# Fitting a nanobody to a GIY-YIG nuclease family protein

A tyrosine on a loop of the target, a GIY-YIG nuclease family protein from Bacteroidota, lies where the starting nanobody's binding loops, CDR1, CDR2 and CDR3, converge.

Target sequence: MNFYVYIIYSTSRNIFYTGISTNPIKRLQYHNNAKDGFTSHGRPWQLLWSTYIGSRSDAEALEKKIKNLSQQRKIHFMKKYHDGIYDAELFNSLKS

Starting nanobody: QVQLQESGGGLVQAGGSLRLSCTASGRTSSINAMGWFRQAPGKDREFVAAILLKIVITDNAGSVKGRFTISRDNAKNTVYLQMNSLKPEDTAVYYCAAGRRSTVYSVSDYDYWGQGTQVTVSS

In silico complex, binder last:
């Protein structure tokens, strides 16, 4: 399977969510239509960072590591792995 | 700031094919998504297809899945809509749209719009 790890950002709540998907575009729509669960309270969400991984198990491993980071450490992670930054304008707004 | 120019519309028989093109110019570095919408007479604009440009991930409306394909030209600021197996119900003005964010399914997700190109499918 062709899994991506992604980080989405809630503009309404100023929080991050990390997940995996074979299609981040469809998964983002799922989060923005969610009626329950964690992400329903943070709508609307935008794609902030994403990287292709490949296998589900490797994607799950990276997802777990990112989920364990504080918000500030997630920002440092994205700075370090800046090739995954999808929305540079949004990301730069978070650093200020 | 960003201008979009569609081309490739026209008249085609049912079962035929067309390829639409949309070229973006201006301050295109801020564009993260592009998409196609269509509007039939008396109806609202409806989502057709979208692409997240930097990771080249696409999705299509259910009504055109398997028949329409969105793609991009990496060397040009151009996206395409390949429309195959056209039906009379595909008749509409097709609009190219570009957005600065990553949400793609609603008209309100897009910041810039082209003027539209007519596609007419005759039986």
């Amino acid at each position: 399977m062709n899994f991506y790890v992604y980080i989405i950002y809630s503009t309404s709540r100023n929080i991050f969510y990390t997940g995996i998907s074979t299609n981040p575009i469809k998964r983002l729509q799922y989060h923005n239509n969610a009626k329950d669960g964690f992400t329903s309270h943070g709508r609307p969400w935008q794609l902030l960072w994403s990287t292709y991984i490949g296998s589900r198990s490797d994607a799950e491993a990276l997802e777990k590591k990112i989920k364990n980071l504080s918000q500030q450490r997630k920002i440092h992670f994205m700075k370090k792995y800046h090739d995954g930054i999808y929305d540079a304008e949004l990301f730069n707004s978070l650093k200020s | 700031q960003v201008q979009l120019q569609e081309s490739g519309g026209g008249l085609v028989q049912a079962g035929g094919s067309l390829r639409l093109s949309c070229t973006a110019s201006g301050r295109t570095s801020s564009i993260n998504a592009m998409g196609w919408f269509r509007q039939a007479p008396g109806k609202d604009r409806e989502f057709v297809a979208a692409i997240l440009l930097k990771i080249v991930i696409t999705d299509n409306a259910g009504s055109v899945k398997g028949r329409f394909t969105i793609s991009r030209d990496n060397a040009k600021n151009t996206v395409y809509l390949q429309m195959n197996s056209l039906k009379p119900e595909d008749t509409a003005v097709y609009y190219c749209a570009a957005g600065r964010r990553s949400t793609v399914y609603s008209v309100s997700d897009y910041d810039y719009w082209g003027q539209g190109t007519q596609v007419t499918v005759s039986s």

Every structure and binding effect here is a computer prediction, not a measurement. Numbering is sequential along each chain and follows no antibody scheme.

The tyrosine is target Tyr86. The site also includes the target's hydrophobic Ile25 and Leu28, positive Lys26, and acidic Asp87 and Glu89. Each candidate changes only the nanobody and is compared with the best design so far, initially the starting one.

## Leucine 53 to isoleucine, lysine 54 to serine

Problem: In CDR2, Leu53 hydrogen-bonds through its backbone to target Tyr86, while Lys54 rests against that tyrosine and bonds to its backbone. What happens with isoleucine and serine in their places?

Solution: The pair is predicted to weaken binding greatly, and no reliable complex emerges. Serine may lack lysine's reach, or isoleucine may strain the loop; their effects cannot be separated.

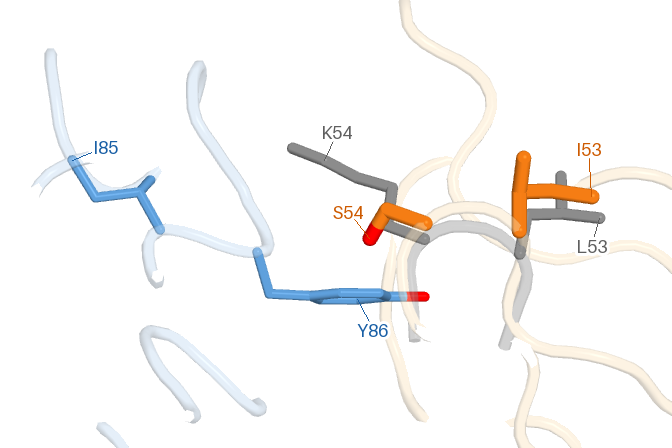
Leucine 53 to isoleucine and lysine 54 to serine, with old side chains gray, new ones orange, and target Ile85 and Tyr86 blue. In every panel, a dashed line is a polar contact in that particular model; the discussion ignores those that don't recur across predictions.

## Threonine 58 to serine, threonine 103 to aspartate

Problem: The backbone of Thr58 in CDR2 hydrogen-bonds to target Asn23, and Thr103 in CDR3 touches target Leu28. How do serine at 58 and aspartate at 103 fare?

Solution: Together they are expected to reduce affinity sharply. The nanobody's placement becomes uncertain, and this candidate alone cannot show which change is responsible.

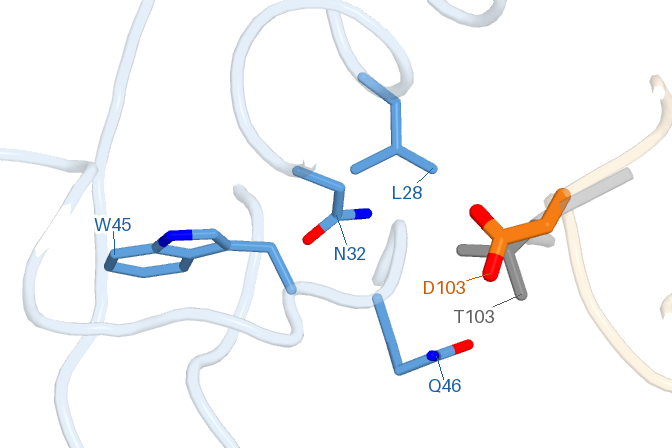
Threonine 103 to aspartate, with target Leu28, Asn32, Trp45 and Gln46.

## Threonine 103 to aspartate

Problem: Suppose only Thr103, the neighbour of target Leu28, becomes aspartate. What follows?

Solution: This change alone is predicted to weaken binding severely, again without a dependable pose. Aspartate probably pays a price for shedding water beside a hydrophobic leucine, which could also account for the previous result.

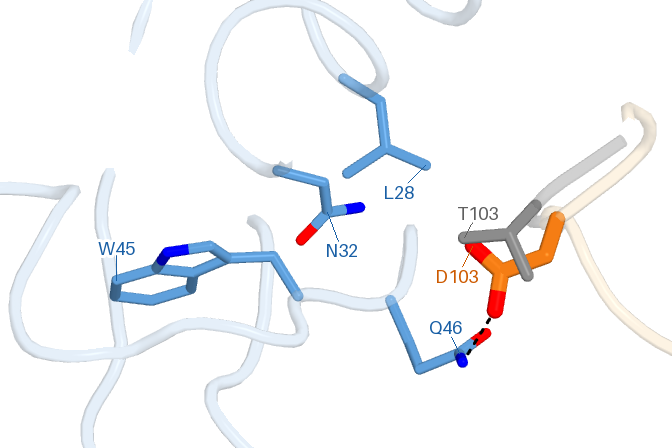
Threonine 103 to aspartate near target Leu28 and Trp45.

## Asparagine 32 to tryptophan, isoleucine 57 to tryptophan

Problem: The nanobody's Asn32, in CDR1, touches target Tyr86 and makes a backbone hydrogen bond to it. Ile57 in CDR2 lies against target Tyr4, Pro24 and Ile25. What does tryptophan at both positions do?

Solution: Expected affinity falls steeply, and the model cannot place the nanobody reliably. Either bulky ring might crowd the interface.

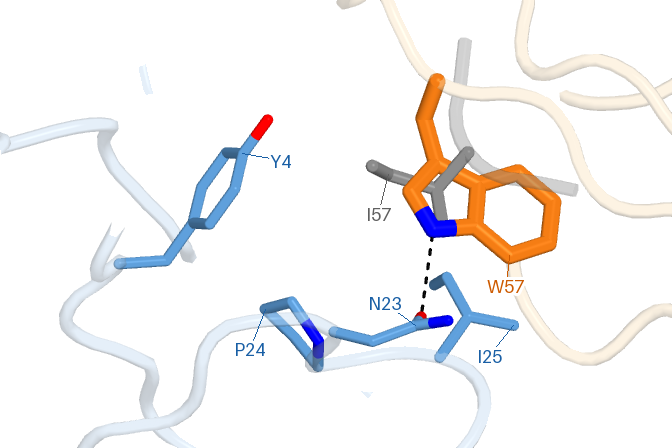
Isoleucine 57 to tryptophan, with target Tyr4, Asn23, Pro24 and Ile25.

## Arginine 101 to glycine, serine 102 to glycine

Problem: In CDR3, Arg101 touches target Gln46 and forms salt bridges with target Asp87 and Glu89. Ser102 hydrogen-bonds to target Gln46 and Leu47 and touches target Tyr86. What if both become glycine?

Solution: The changes are predicted to weaken binding greatly, leaving no convincing arrangement. Losing charge and a hydroxyl while loosening the backbone is a plausible cause, though neither change is isolated.

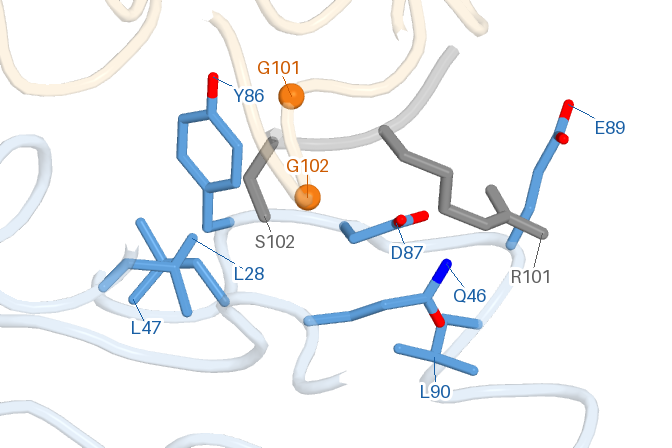
Arginine 101 to glycine and serine 102 to glycine, with target Gln46, Leu47, Tyr86, Asp87 and Glu89.

## Isoleucine 55 to leucine, valine 56 to proline

Problem: In CDR2, Ile55 touches target Tyr86, while Val56 has no lasting target contact. How do leucine at 55 and proline at 56 fare?

Solution: They are predicted to strengthen binding, and both carry forward. Leu55 keeps target Tyr86 and also reaches target Tyr4 and Pro24. Pro56 grazes target Tyr4, and Ile57 gains contact with target Asn23. Leucine's different branching may fit this patch better, or proline may steady the loop.

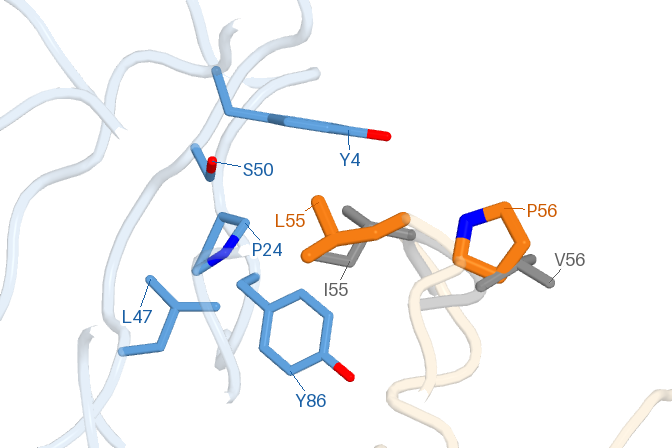
Isoleucine 55 to leucine and valine 56 to proline, with target Tyr4, Pro24 and Tyr86.

## Aspartate 59 to tyrosine, serine 102 to threonine

Problem: Asp59 in CDR2 touches target Ile25 and forms a salt bridge with target Lys26. Ser102 bonds to target Gln46 and Leu47. What comes of tyrosine at 59 and threonine at 102?

Solution: The pair is expected to reduce affinity heavily, with no trustworthy pose. Tyrosine removes a complementary charge, and threonine's extra methyl may disturb close hydrogen bonding. Either could matter.

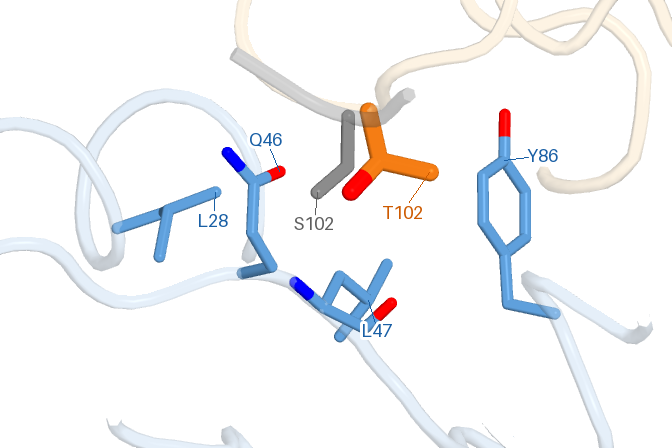
Serine 102 to threonine, overlaid on the earlier design's pose, with target Gln46, Leu47 and Tyr86.

## Asparagine 32 to leucine

Problem: The nanobody's Asn32 meets target Tyr86 through packing and a backbone hydrogen bond. What does leucine, similar in size but nonpolar, do here?

Solution: Predicted binding is essentially unchanged, so the change is not kept. Leu32 preserves those contacts and adds target Asp87, but Arg101 loses its salt bridge to that aspartate, and Ile57 leaves target Asn23. Gains and losses may cancel.

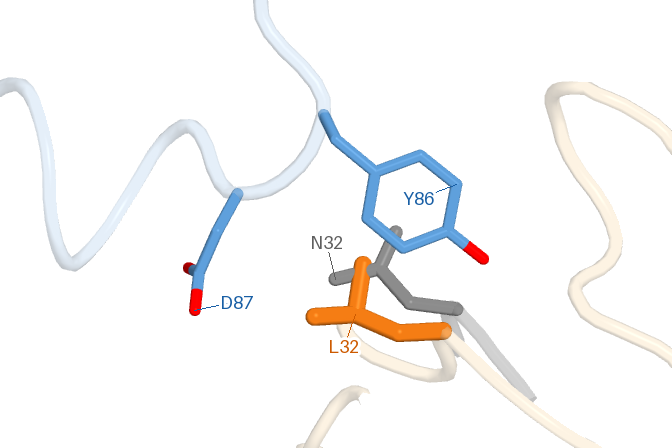
Asparagine 32 to leucine, with target Tyr86 and Asp87.

## Alanine 50 to aspartate

Problem: Ala50 in CDR2 only grazes target Ile25. What happens when it becomes aspartate?

Solution: Aspartate is predicted to weaken binding drastically, and no clear binding mode remains. A larger, charged group probably fits poorly beside this hydrophobic side chain.

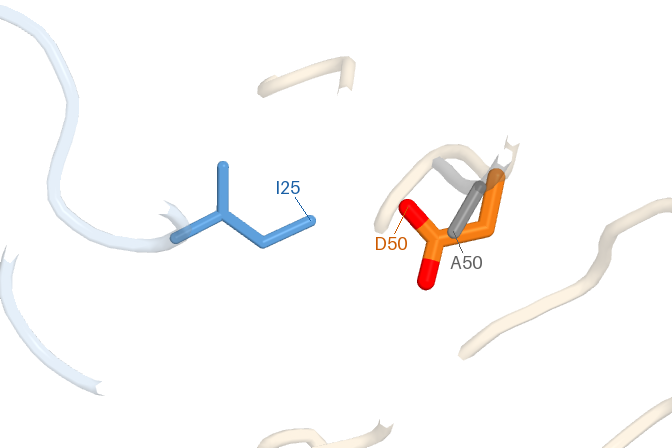
Alanine 50 to aspartate, overlaid on the earlier design's pose beside target Ile25.

## Alanine 50 to methionine

Problem: How does a flexible, nonpolar methionine compare with Ala50 and its faint contact with target Ile25?

Solution: It is expected to reduce affinity greatly. Met50 and Tyr105 both settle against target Ile25, and Arg100 pairs with target Glu89. However, the backbone hydrogen bonds from Leu53 to target Tyr86 and from Thr58 to target Asn23 disappear. The added bulk seems to displace CDR2, so a local gain can be a net loss.

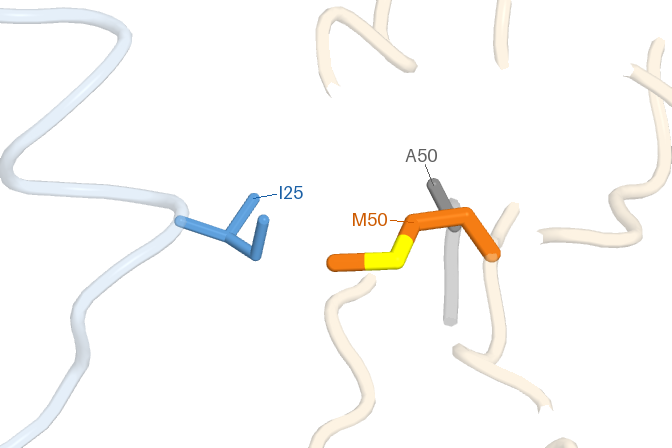
Alanine 50 to methionine beside target Ile25.

## Alanine 50 to arginine, leucine 52 to isoleucine

Problem: Ala50 brushes target Ile25, while Leu52, also in CDR2, spans target Ile25 and Tyr86. What do arginine at 50 and isoleucine at 52 bring?

Solution: Much weaker binding is predicted, without a reliable complex. Crowding by arginine would agree with the other changes at 50, but isoleucine may contribute.

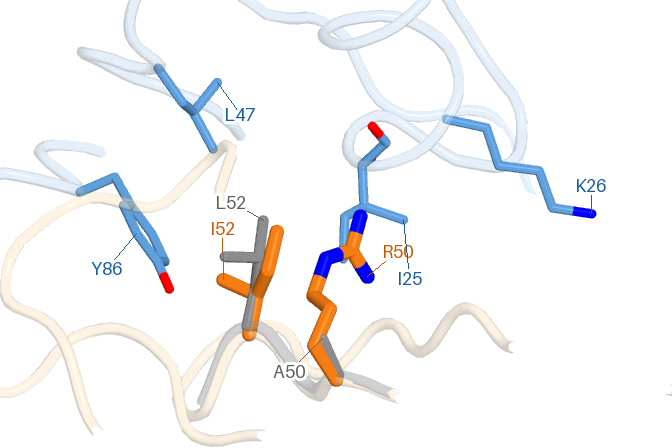
Alanine 50 to arginine and leucine 52 to isoleucine, overlaid on the earlier design's pose, with target Ile25 and Tyr86.

## Asparagine 32 to histidine

Problem: What if the nanobody's Asn32, lying against target Tyr86, trades its amide for histidine's ring?

Solution: The change is expected to reduce affinity sharply. His32 keeps the backbone bond to target Tyr86 and reaches target Asp87, while Arg101 stops packing against that aspartate. Leucine makes similar contacts without the penalty, so contacts alone do not explain this result.

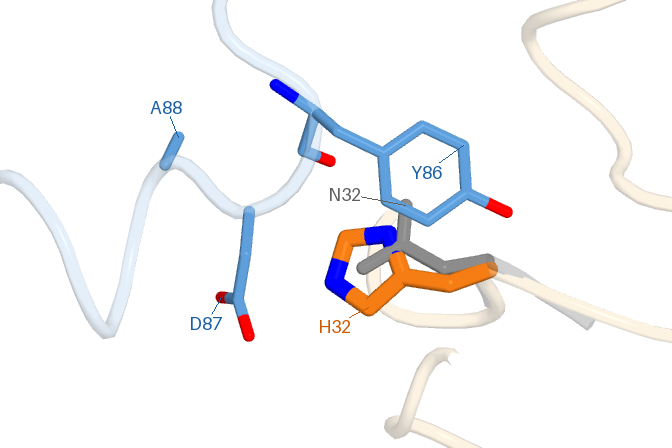
Asparagine 32 to histidine, with target Tyr86, Asp87 and Ala88.

## Alanine 50 to histidine

Problem: Ala50 sits just within reach of target Ile25. How does histidine fare there?

Solution: Histidine is predicted to weaken binding, though less than the other changes at 50. It still only skims target Ile25, while Leu52 and Leu53 lose contacts with target Tyr86, and Ile57 loses target Tyr4. Again, a larger residue appears to unsettle CDR2.

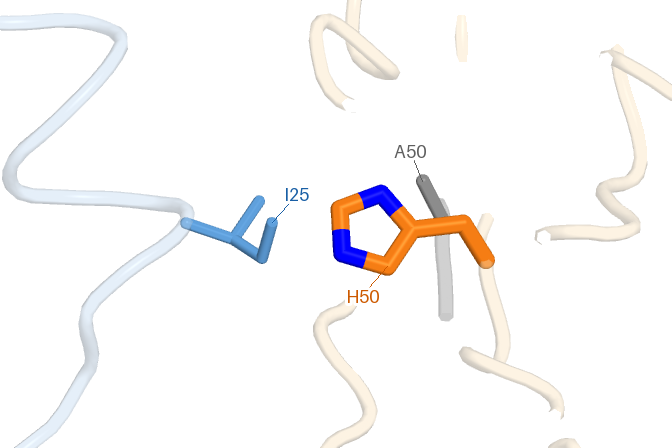
Alanine 50 to histidine beside target Ile25.

## Aspartate 59 to leucine

Problem: Asp59 touches target Ile25 and pairs with target Lys26. What is the effect of leucine here?

Solution: Expected affinity drops a long way, and the pose becomes uncertain. Like tyrosine earlier, leucine cannot form the salt bridge, which suggests that the negative charge matters in this design.

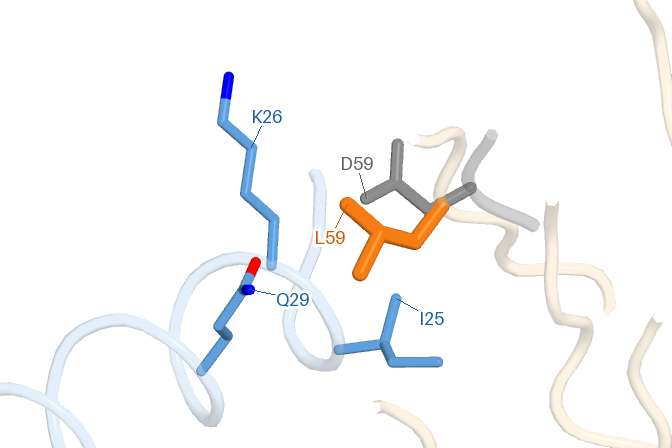
Aspartate 59 to leucine, with target Ile25, Lys26 and Gln29.

## Threonine 58 to serine

Problem: Thr58 bonds through its backbone to target Asn23. What happens when serine replaces it with no accompanying change?

Solution: Serine is expected to enhance affinity and joins Leu55 and Pro56 in the best design so far. The backbone bond persists, and framework Lys65 no longer sits near the like charge of target Lys26. That may ease repulsion, but Ile57 also loses target Asn23 and Ser102 loses a hydrogen bond to target Gln46, so the explanation is incomplete. In the earlier pairing, aspartate at 103 may have masked a useful change.

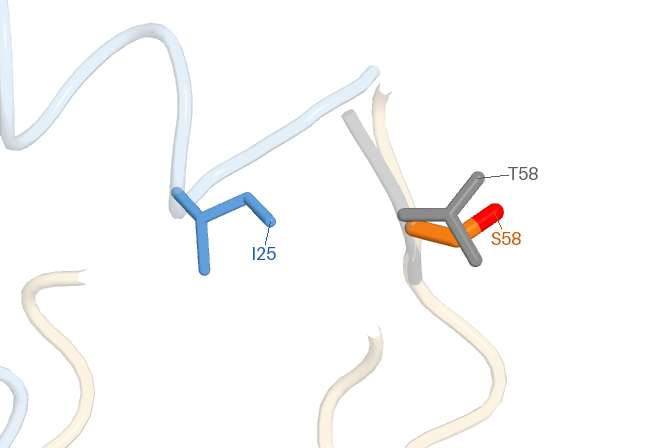
Threonine 58 to serine, with target Ile25.

## Asparagine 32 to leucine, alanine 33 to proline

Problem: In CDR1, Asn32 touches and bonds to target Tyr86, while Ala33 makes no consistent target contact. What do leucine at 32 and proline at 33 do together?

Solution: The pair is predicted to strengthen binding, and both changes are kept. Leu32 lies against target Tyr86 and Asp87, and Pro33 brushes the tyrosine. Positions 32 and 53 lose their backbone bonds to it, while Arg101 gains one. Ser102 recovers its bond to target Gln46, and Val104 leaves target Ile25. Leucine alone is neutral in an earlier design, so proline may help by shaping the loop, but it is never tested alone.

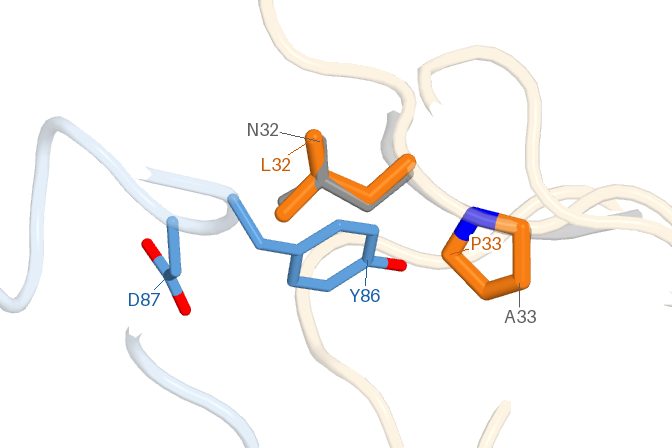
Asparagine 32 to leucine and alanine 33 to proline, with target Tyr86 and Asp87.

## Proline 33 to tyrosine

Problem: Pro33 makes only glancing contact with target Tyr86. What if it becomes tyrosine?

Solution: This is expected to reduce affinity greatly, so proline stays. Tyr33 still scarcely meets target Tyr86. Leu32 gains a backbone bond to that residue and Asp59 pairs with target Lys26, but Arg101 loses its backbone bond to target Tyr86 and its salt bridge with target Asp87. A compact residue at 33 may let CDR3 sit more favourably.

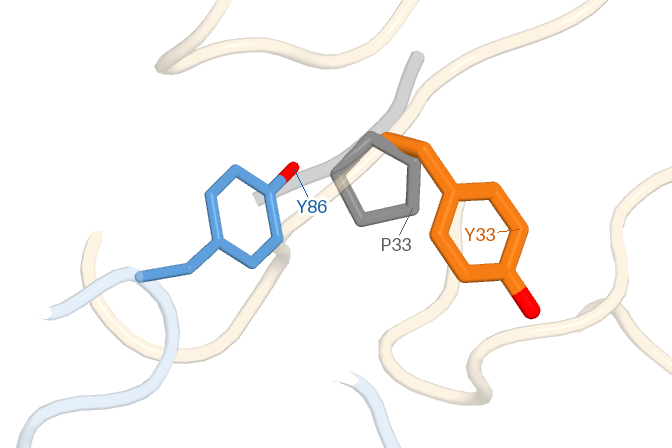
Proline 33 to tyrosine beside target Tyr86.

## What this target wants from a binder

The best design overall combines asparagine 32 to leucine, alanine 33 to proline, isoleucine 55 to leucine, valine 56 to proline and threonine 58 to serine. Together they are predicted to strengthen binding greatly over the start, in a confidently modelled complex.

Final nanobody: QVQLQESGGGLVQAGGSLRLSCTASGRTSSILPMGWFRQAPGKDREFVAAILLKLPISDNAGSVKGRFTISRDNAKNTVYLQMNSLKPEDTAVYYCAAGRRSTVYSVSDYDYWGQGTQVTVSS

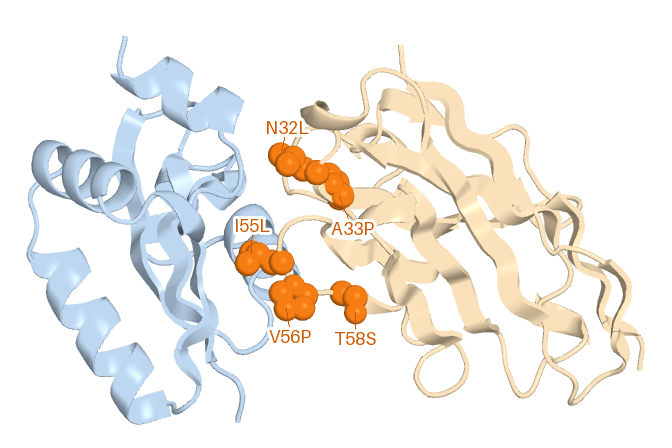
The whole final complex, with the target pale blue, the nanobody pale orange, and side chains that differ from the start as orange spheres.

The predictions favour surrounding target Tyr86 with nonpolar packing from Leu32 and Leu52, supported by hydrogen bonds from Lys54 and the backbone of Arg101. The patch of target Tyr4, Pro24 and Ile25 suits an aliphatic residue such as Ile57, with a small Ser58 offering its backbone to target Asn23. Leu32 with Pro33, and Leu55 with Pro56, are favoured as pairs, possibly for the loop shapes they give.

In CDR3, the modelled interface uses positive Arg100 and Arg101 against target Glu89 and Asp87 respectively, and a small, hydroxyl-bearing Ser102 against target Gln46 and Leu47. Uncharged Thr103 covers target Leu28, and aromatic Tyr105 rests on target Lys26 and Gln29.

The predictions argue against enlarging Ala50 and against aspartate at 103, histidine at 32 or tyrosine at 33. They also favour Asp59 over a hydrophobic replacement, although its salt bridge is not among the final design's contacts. Shortening Lys54, enlarging Ile57 and placing glycines at 101 and 102 all look risky, but that evidence comes only from paired changes.